Mutations in a nanobody directed at the ribonuclease VapC

A histidine on a helix, flanked by two acidic residues, marked the site at which a nanobody (VHH) was modelled against the ribonuclease VapC from Micrococcales. Every structure and every effect on binding reported here came from computation rather than experiment.

Target sequence: MDYPVILLDTNVLIAPPAVWPAGAVLGSSIISLAELQHGIRSSASEEIRRNRVHRLAVWRELMDWILFDEHAAESYGELAARVKRLRPQHARSKDIMIAAQAHSLGIPLMTRNARDFEWVEDVVEILEAGD

Starting nanobody: QVQLQESGGGLVQAGGSLRLSCAVSGSIFNILRMGWYRQAPGKQREFVASIRRDGGTKYRDSVKGRFTISRDNAKNTVYLQMNSLKPEDTAVYYCNAYSLNRGGRTGLQDYWGQGTQVTVSS

Here is the predicted structure of the unmutated complex.
């Protein structure tokens, strides 16, 4: 039996929705782990840093971090070439890498800002996180 | 526990065909991708073909048009139809399943079969 499997964008990890899709299995990107680690080290205060450290520790107990493998790299080449042709305002390199992971696996990507991925929505199912 | 069992290998003359099968058994869930890799003696294992959860396929350039990957979800089985076989296709072929486990361990698992020998004679 296959359950829905959903890849989470970094902003979903930072501000998780109250309600998840029923029965969904949640995966996280190794790129998001890198972003969260950067956020810890860039914190404006020690209090903010400690809160971010604690939150990441909780996620590490719950989440698996999908690696950026050769399949993701091949998808990245396709998607980055598409970005270069389309020149969308919102396609950052990390977004392309995360979208490439979802593309290579054939699974949806959940984000809090679907506009960040409108350039890819025809080849990756984009789910917007609720409140 | 998860087991992948390949079958359908053998000896075939150049130009011939073989159909490989890989049956997945055990408590495996959330298979994201299945595929075939191959390894000739003294060489690194190389990608051959894959099929994603949504049905999308990918092939090594040297096998495009000759090999077809497919799956039967009801049987948890993936197939590799190999046509127009060449001596350079000689290798041990391995089935692979990539899954996201929901348990309390690291959830990403690559599962590998034991391999099946394909030998293409000239």
């Amino acid at each position: 039996m296959d359950y829905p499997v959903i890849l989470l964008d970094t902003n979903v990890l930072i501000a998780p929705p109250a309600v998840w899709p029923a029965g969904a299995v949640l995966g996280s990107s190794i790129i998001s782990l890198a972003e969260l680690q950067h956020g810890i080290r860039s914190s404006a205060s020690e209090e903010i840093r400690r809160n971010r450290v604690h939150r990441l520790a909780v996620w590490r107990e719950l989440m698996d971090w999908i690696l950026f493998d050769e399949h993701a790299a091949e998808s990245y080449g396709e998607l980055a070439a598409r970005v270069k042709r389309l020149r969308p305002q919102h396609a950052r390199s990390k977004d392309i890498m995360i979208a490439a992971q979802a593309h290579s696996l054939g699974i949806p990507l959940m984000t809090r800002n679907a506009r960040d991925f409108e350039w890819v929505e025809d080849v990756v199912e984009i789910l917007e996180a609720g409140d | 526990q998860v087991q992948l069992q390949e079958s359908g290998g053998g000896l075939v003359q150049a130009g011939g065909s073989l159909r490989l099968s890989c049956a997945v058994s055990g408590s495996i869930f959330n298979i994201l991708r299945m595929g075939w890799y191959r390894q000739a003696p003294g060489k690194q294992r190389e990608f051959v073909a894959s099929i994603r959860r949504d049905g999308g396929t990918k092939y090594r350039d040297s096998v495009k048009g000759r090999f077809t990957i497919s799956r039967d979800n009801a049987k948890n089985t993936v197939y590799l139809q190999m046509n127009s076989l060449k001596p350079e296709d000689t290798a041990v072929y391995y089935c692979n399943a990539y899954s996201l486990n929901r348990g309390g361990r690291t959830g990403l698992q690559d599962y590998w079969g034991q391999g099946t020998q394909v030998t293409v004679s000239s």

Residues were numbered sequentially along each chain, not by an antibody scheme. Initially, target His71 met nanobody Arg33, Tyr37 and Phe47, while target Asp69 and Glu74 formed salt bridges with nanobody Arg33 and Lys58, respectively. All mutations were made in the nanobody, each time in the best design so far, called the incumbent.

(1) Asp54Asn in CDR2 and Arg105Gly in CDR3 removed charges that had grazed target Gly106 and Asp64, respectively. The pair appeared detrimental to predicted binding. No reliable pose emerged, and such marginal contacts did not explain the loss.

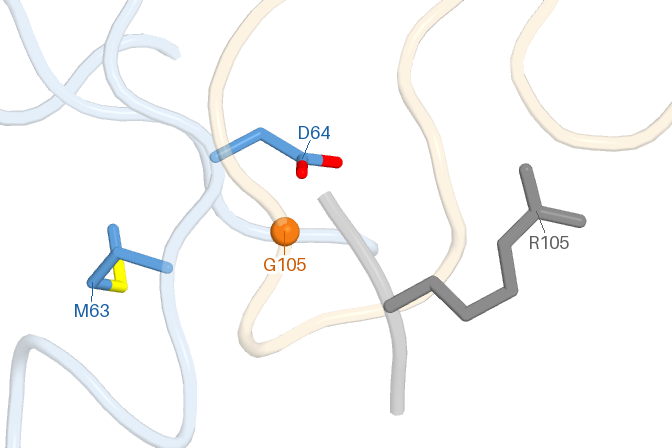
Arg105Gly near target Met63 and Asp64, with the old side chain gray, the new residue orange and target residues blue. Dashes in these pictures mark polar contacts in a single prediction; some don't hold up in repeat predictions, and the text doesn't count them.

(2) Asp54Asn, beside target Gly106, was next paired with Thr106Gly, at a CDR3 position lacking any steady contact. With these mutations, computed binding came out much weaker than for the incumbent. The mutant could not be placed with confidence, and the original contacts offered no explanation.

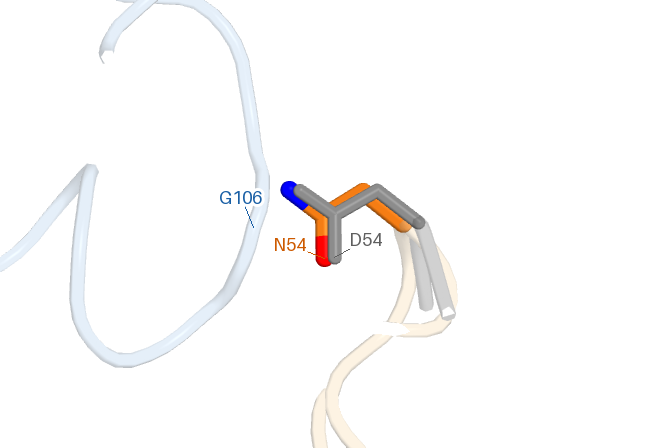
Asp54Asn beside target Gly106.

(3) Tyr98Leu replaced a CDR3 ring resting on target Leu105, and Arg105Pro replaced the arginine that skimmed target Asp64. Given both, the nanobody was predicted to bind worse. Its position was uncertain. Leucine may have covered the target leucine less well than a ring, or proline may have constrained the loop unfavorably.

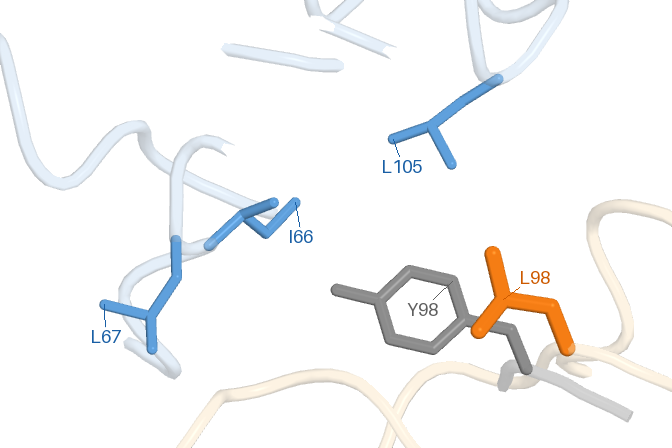
Tyr98Leu with target Ile66, Leu67 and Leu105.

(4) Arg53Phe was combined with Tyr98Arg. In CDR2, Arg53 had lain against target Asp2 and Val5 and hydrogen-bonded to the target Tyr3 backbone, while Tyr98 had covered target Leu105. The combination appeared highly detrimental to modelled binding and gave no dependable pose. Phenylalanine offered no side-chain hydrogen bond, and arginine brought charge to a nonpolar contact; either could have been responsible.

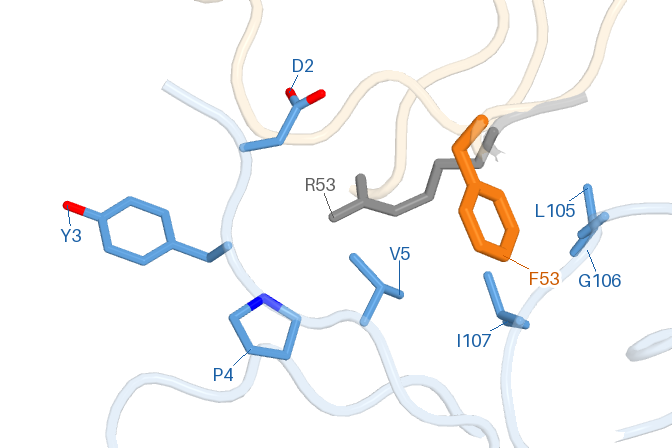
Arg53Phe, overlaid on the incumbent's pose, with target Asp2, Tyr3 and Val5.

(5) Arg33Tyr removed the CDR1 arginine that bridged to target Asp69 and leaned on target His71, while Ser50Arg enlarged a CDR2 residue that scarcely reached that histidine. With both, predicted binding fell far below the incumbent's. New contacts could not be assigned, but an arginine at position 50 apparently did not substitute for the one lost.

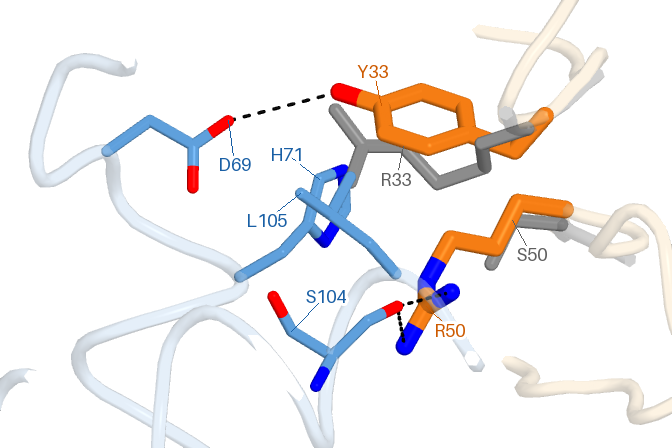
Arg33Tyr and Ser50Arg near target Asp69 and His71.

(6) Asn30Gly removed a CDR1 side chain lying on the target strand residues Val5 and Val25, and Arg33Lys changed the partner of target Asp69 and His71. So altered, the nanobody was expected to bind far worse. No convincing pose was found. Lysine kept the charge but lacked the flat guanidinium group suited to both a carboxylate and a ring, although glycine might also have loosened CDR1.

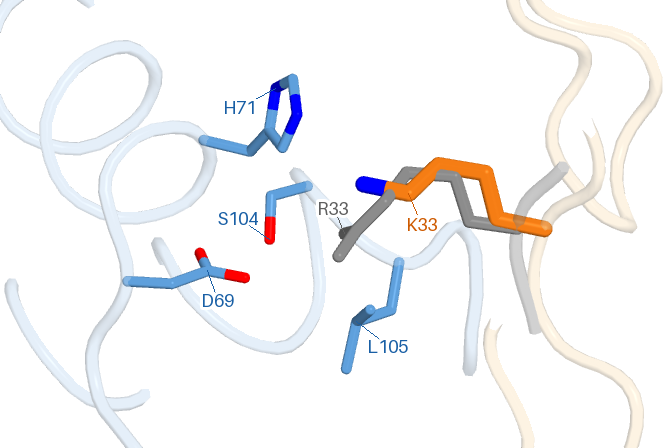
Arg33Lys near target Asp69 and His71.

(7) Arg33Phe, Leu100Asp, Arg102Thr and Gly107Pro were introduced together. Arg33 had engaged target Asp69 and His71; in CDR3, Leu100 had contacted target Val25 and Asp64, Arg102 had no steady partner, and Gly107 had brushed target Asp64. The set appeared very damaging to computed binding, and the pose was unresolved. Plausible causes included the lost salt bridge and a new carboxylate near target Asp64.

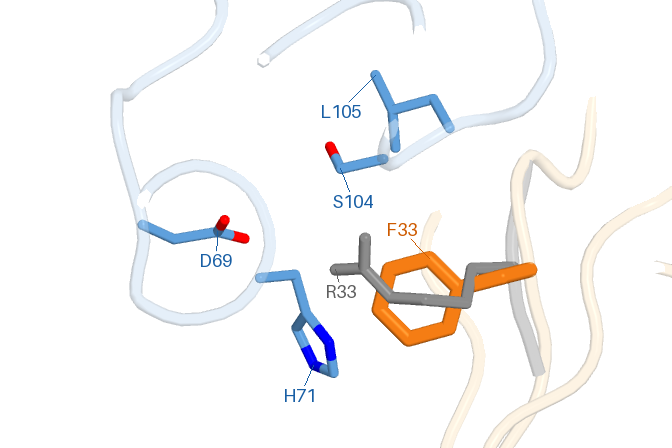
Arg33Phe, overlaid on the incumbent's pose, with target Asp69 and His71.

(8) Tyr98Asn took away the ring on target Leu105, and Thr106Ile changed a residue without a regular partner. With this pair, modelled binding came out much weaker than for the incumbent. The geometry remained uncertain, but a small polar amide was probably a poor match for the target leucine.

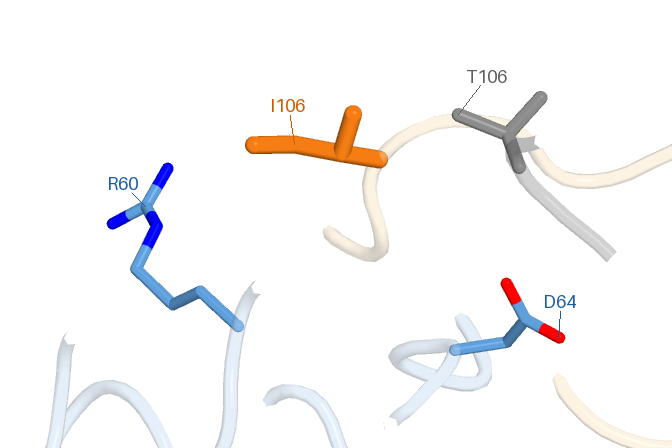
Thr106Ile, overlaid on the incumbent's pose, with target Arg60 and Asp64.

(9) Leu32Met altered a CDR1 leucine touching target Val5 and Leu105, and Leu100Ser shortened the one touching target Val25 and Asp64. Given these mutations, the nanobody was predicted to bind far worse. It had no trustworthy pose. Both changes could have weakened nonpolar packing, methionine being more flexible and serine smaller and polar.

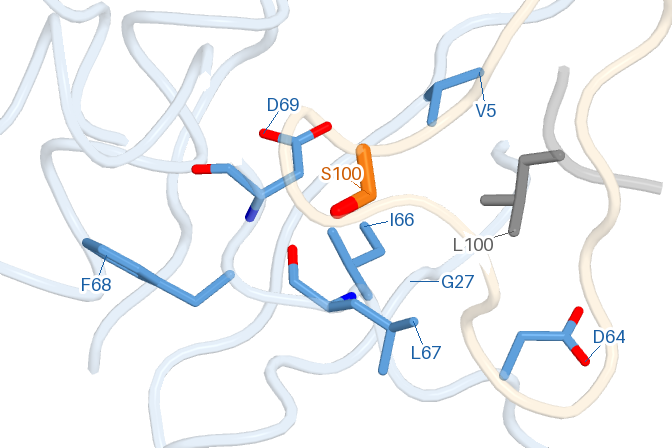
Leu100Ser, overlaid on the incumbent's pose, with target Val5, Asp64 and Ile66.

(10) Arg52Lys was combined with Leu108Lys. In CDR2, Arg52 had hydrogen-bonded to the target His103 backbone and lain across target Leu105 and Gly106; in CDR3, Leu108 had rested on target Ile66. The two lysines appeared strongly detrimental to predicted binding. No pose was established, but charge beside the target isoleucine, or altered hydrogen bonding from CDR2, may have been costly.

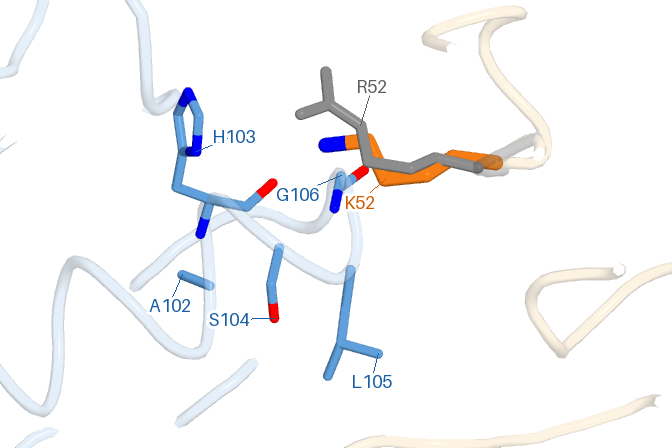
Arg52Lys, overlaid on the incumbent's pose, with target His103, Leu105 and Gly106.

(11) Asn30Val changed the residue against target Val5 and Val25, and Asp54Thr the one just reaching target Gly106. With both, computed binding came out far weaker than for the incumbent. The mutant could not be reliably positioned. Valine seemed chemically suited to its neighbors, so the cost may instead have lain in how β-branched residues shaped the loops.

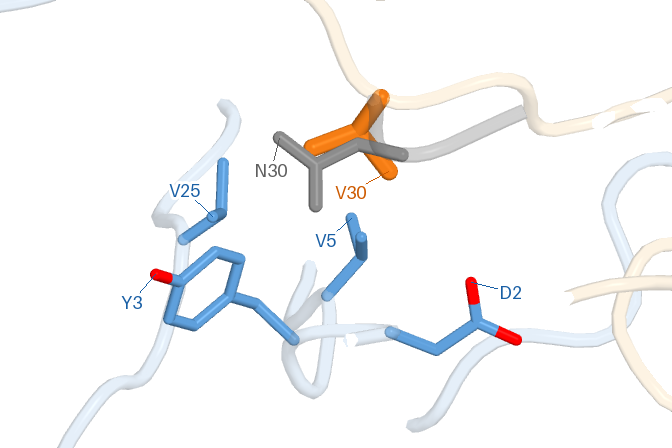
Asn30Val near target Val5 and Val25.

(12) Leu32Met, at the contact with target Val5 and Leu105, was paired with Arg105Pro, at the fringe of target Asp64. Carrying both, the nanobody was expected to bind much worse. Its contacts were indeterminate. Each mutation had now featured in two losses, compatible with disturbed packing or loop shape, but neither had been tested alone.

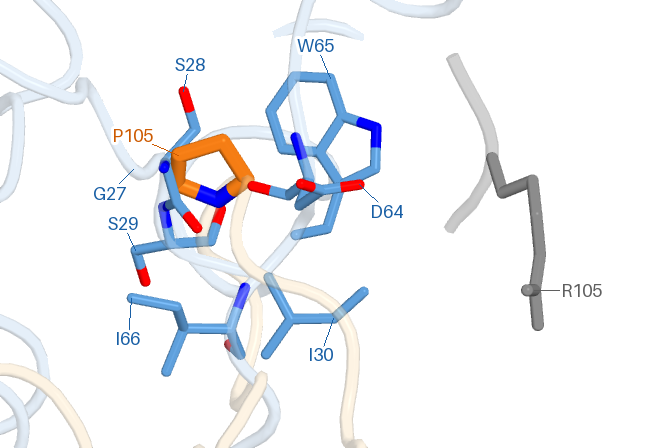
Arg105Pro, overlaid on the incumbent's pose, with target Asp64, Trp65 and Ile66.

(13) Asn30Ile replaced the amide on target Val5 and Val25, and Arg52His replaced the arginine spanning target His103, Leu105 and Gly106. The mutations appeared highly unfavorable for modelled binding. No secure pose resulted. Histidine may have fitted poorly at the end of the target helix, and greater hydrophobicity at position 30 evidently did not rescue the pair.

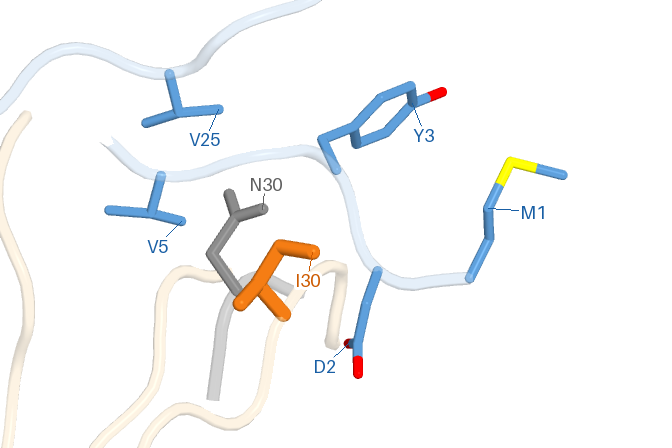
Asn30Ile, overlaid on the incumbent's pose, with target Val5 and Val25.

(14) Thr106Arg added charge at a position without lasting contacts, and Leu108Phe enlarged the residue on target Ile66. With these, predicted binding came out weaker than for the incumbent, which was still the starting design. The arrangement was uncertain; the ring may have been too bulky, although an effect of the arginine could not be excluded.

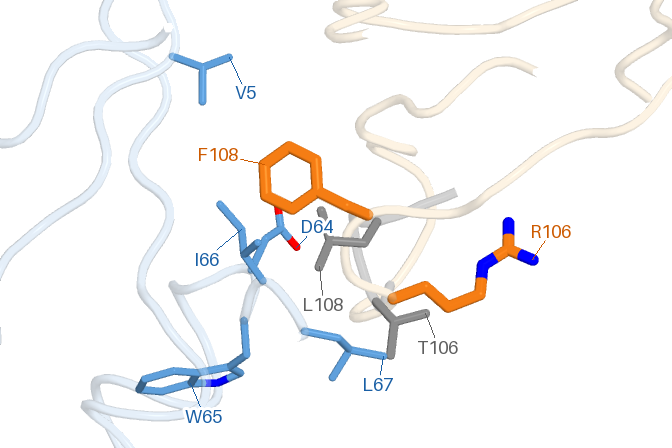
Leu108Phe and Thr106Arg with target Asp64, Trp65, Ile66 and Leu67.

(15) Ile28Thr changed a CDR1 residue with no steady contact, and Leu108Thr put a smaller, polar residue at the contact with target Ile66. Given both, the nanobody was predicted to bind better, and this mutant became the incumbent. Thr108 still touched target Ile66, and it added a main-chain hydrogen bond with target Trp65 and a hydrogen bond to the target Leu67 backbone. Thr28 only grazed target Met1. Elsewhere, nanobody Arg102 gained a backbone hydrogen bond to target Asp64, while nanobody Asn30 left target Val5 and Val25 and nanobody Arg53 left target Asp2. Threonine, with both a methyl and a hydroxyl, plausibly suited a loop presenting a nonpolar side chain beside exposed backbone, although its effect was not isolated.

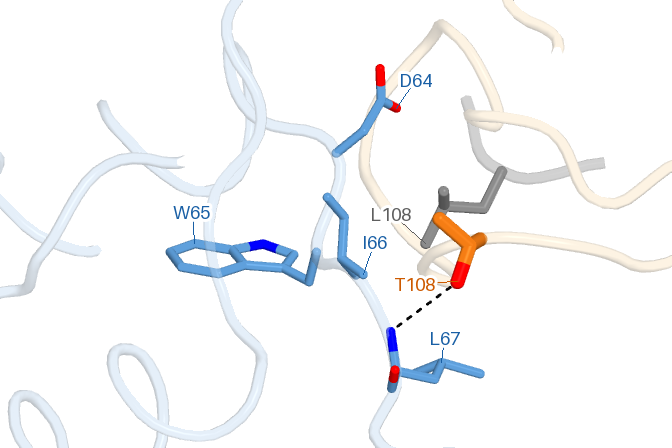
Leu108Thr with target Asp64, Trp65, Ile66 and Leu67.

(16) Arg52Asn, Tyr98Phe, Thr106Gly and Gly107Ile were made together. In the incumbent, Arg52 had bonded to the target His103 backbone and covered target Leu105 and Gly106, while Tyr98 had touched target Leu105 and bonded to the target Leu67 backbone. Thr106 had no stable partner, and Gly107 had skimmed target Trp65 and Leu67. The set appeared beneficial to computed binding, and all four were carried forward. Asn52 hydrogen-bonded to the target Ser104 backbone and stayed against target Leu105. Phe98 gave up the hydroxyl's bond but packed against target Ile66 and Leu105. Nanobody Gly106 made a main-chain hydrogen bond with target Trp65, and nanobody Ile107 met target Leu67, while nanobody Gly104 lost a backbone bond to target Asp64. A closer fit of CDR3 along the target loop probably contributed, but no single mutation could be credited.

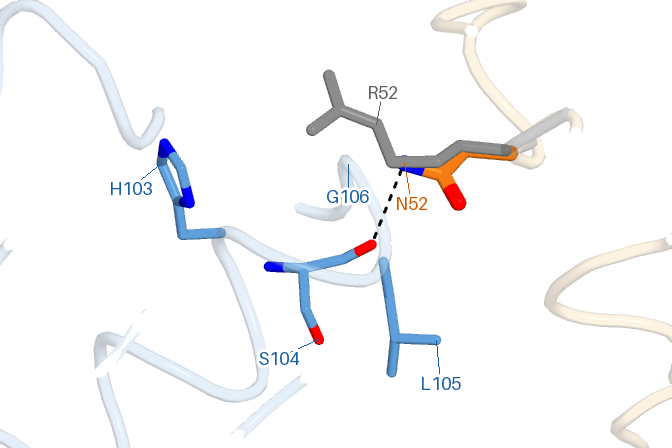
Arg52Asn with target His103, Ser104, Leu105 and Gly106.

(17) Arg33Ser shortened the partner of target Asp69 and His71, and Thr108Val removed the hydroxyl from the residue engaging target Trp65, Ile66 and Leu67. With both, modelled binding came out far weaker than for the incumbent, which was retained. No credible pose remained. Serine could not form the salt bridge, nor valine a side-chain hydrogen bond, and either loss might have accounted for the decline.

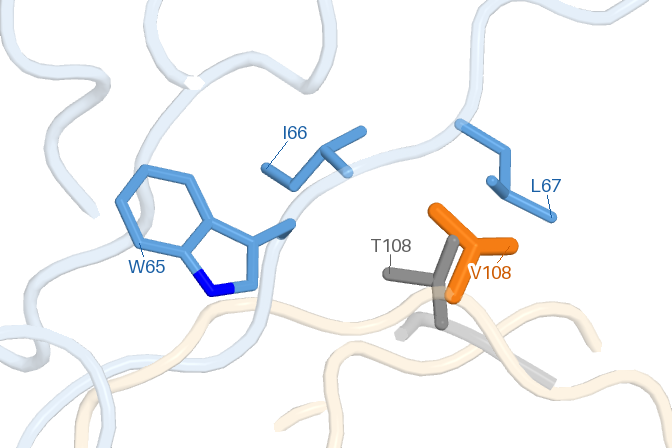
Thr108Val, overlaid on the incumbent's pose, with target Trp65, Ile66 and Leu67.

(18) Phe29Ser replaced a CDR1 ring with no consistent target contact, and Asp54Asn neutralized a residue that by now rested on target Gly106. Given these mutations, the nanobody was predicted to bind far better, and both were kept. Ser29 only brushed target Val5, and Asn54 kept the same neighbor, so the contacts did not explain the large gain. Because Asp54Asn had accompanied losses in mutants 1 and 2, the benefit may have depended on a change in CDR1 shape or on the remodelled surroundings.

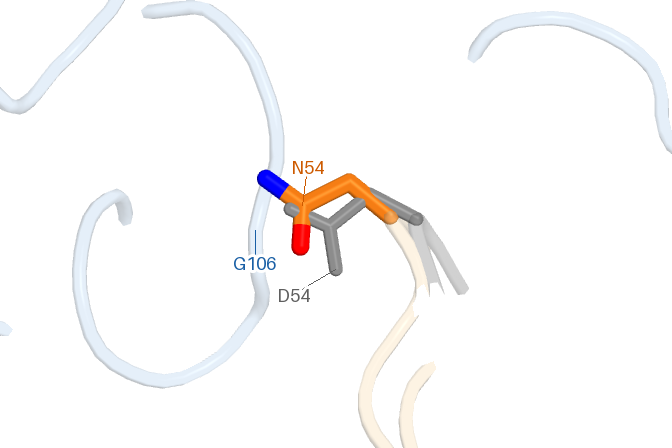
Asp54Asn and target Gly106.

Mutant 18 was the best design overall, with a confidently modelled interface and far better predicted binding than the starting nanobody. It carried Ile28Thr, Phe29Ser, Arg52Asn, Asp54Asn, Tyr98Phe, Thr106Gly, Gly107Ile and Leu108Thr.

Final nanobody: QVQLQESGGGLVQAGGSLRLSCAVSGSTSNILRMGWYRQAPGKQREFVASINRNGGTKYRDSVKGRFTISRDNAKNTVYLQMNSLKPEDTAVYYCNAFSLNRGGRGITQDYWGQGTQVTVSS

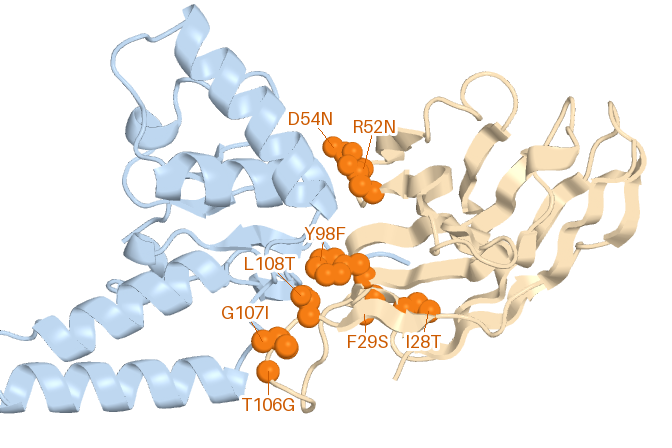
The final complex, with the target pale blue, the nanobody pale orange and side chains that differ from the start as orange spheres.

Taken together, the predictions favored a binder that engaged three parts of VapC. At target Asp69, His71 and Glu74, they favored keeping the salt bridges from nanobody Arg33 and Lys58, with framework Tyr37 and Phe47 against the histidine, although only Arg33 was varied among these. Around target Val5 and Leu105, they favored nonpolar cover from nanobody Leu32 and an aromatic ring at position 98, bordered by nanobody Asn52 and Arg53 bonding to target backbone. Along the target loop from Asp64 to Leu67, they favored a CDR3 that combined main-chain hydrogen bonds with aliphatic side chains at positions 100 and 107 and a small hydroxyl-bearing residue at 108.

The predictions disfavored every mutant that replaced nanobody Arg33, even with lysine, removed the ring at position 98, made position 100 polar, or put lysine or phenylalanine at 108. Mutants with methionine at 32 or a replacement of Asn30 also fared poorly. These preferences remained inferences, since no mutation was made alone, and context mattered: Asp54Asn and Thr106Gly together sharply weakened predicted binding in the starting nanobody, yet both were present in the best design.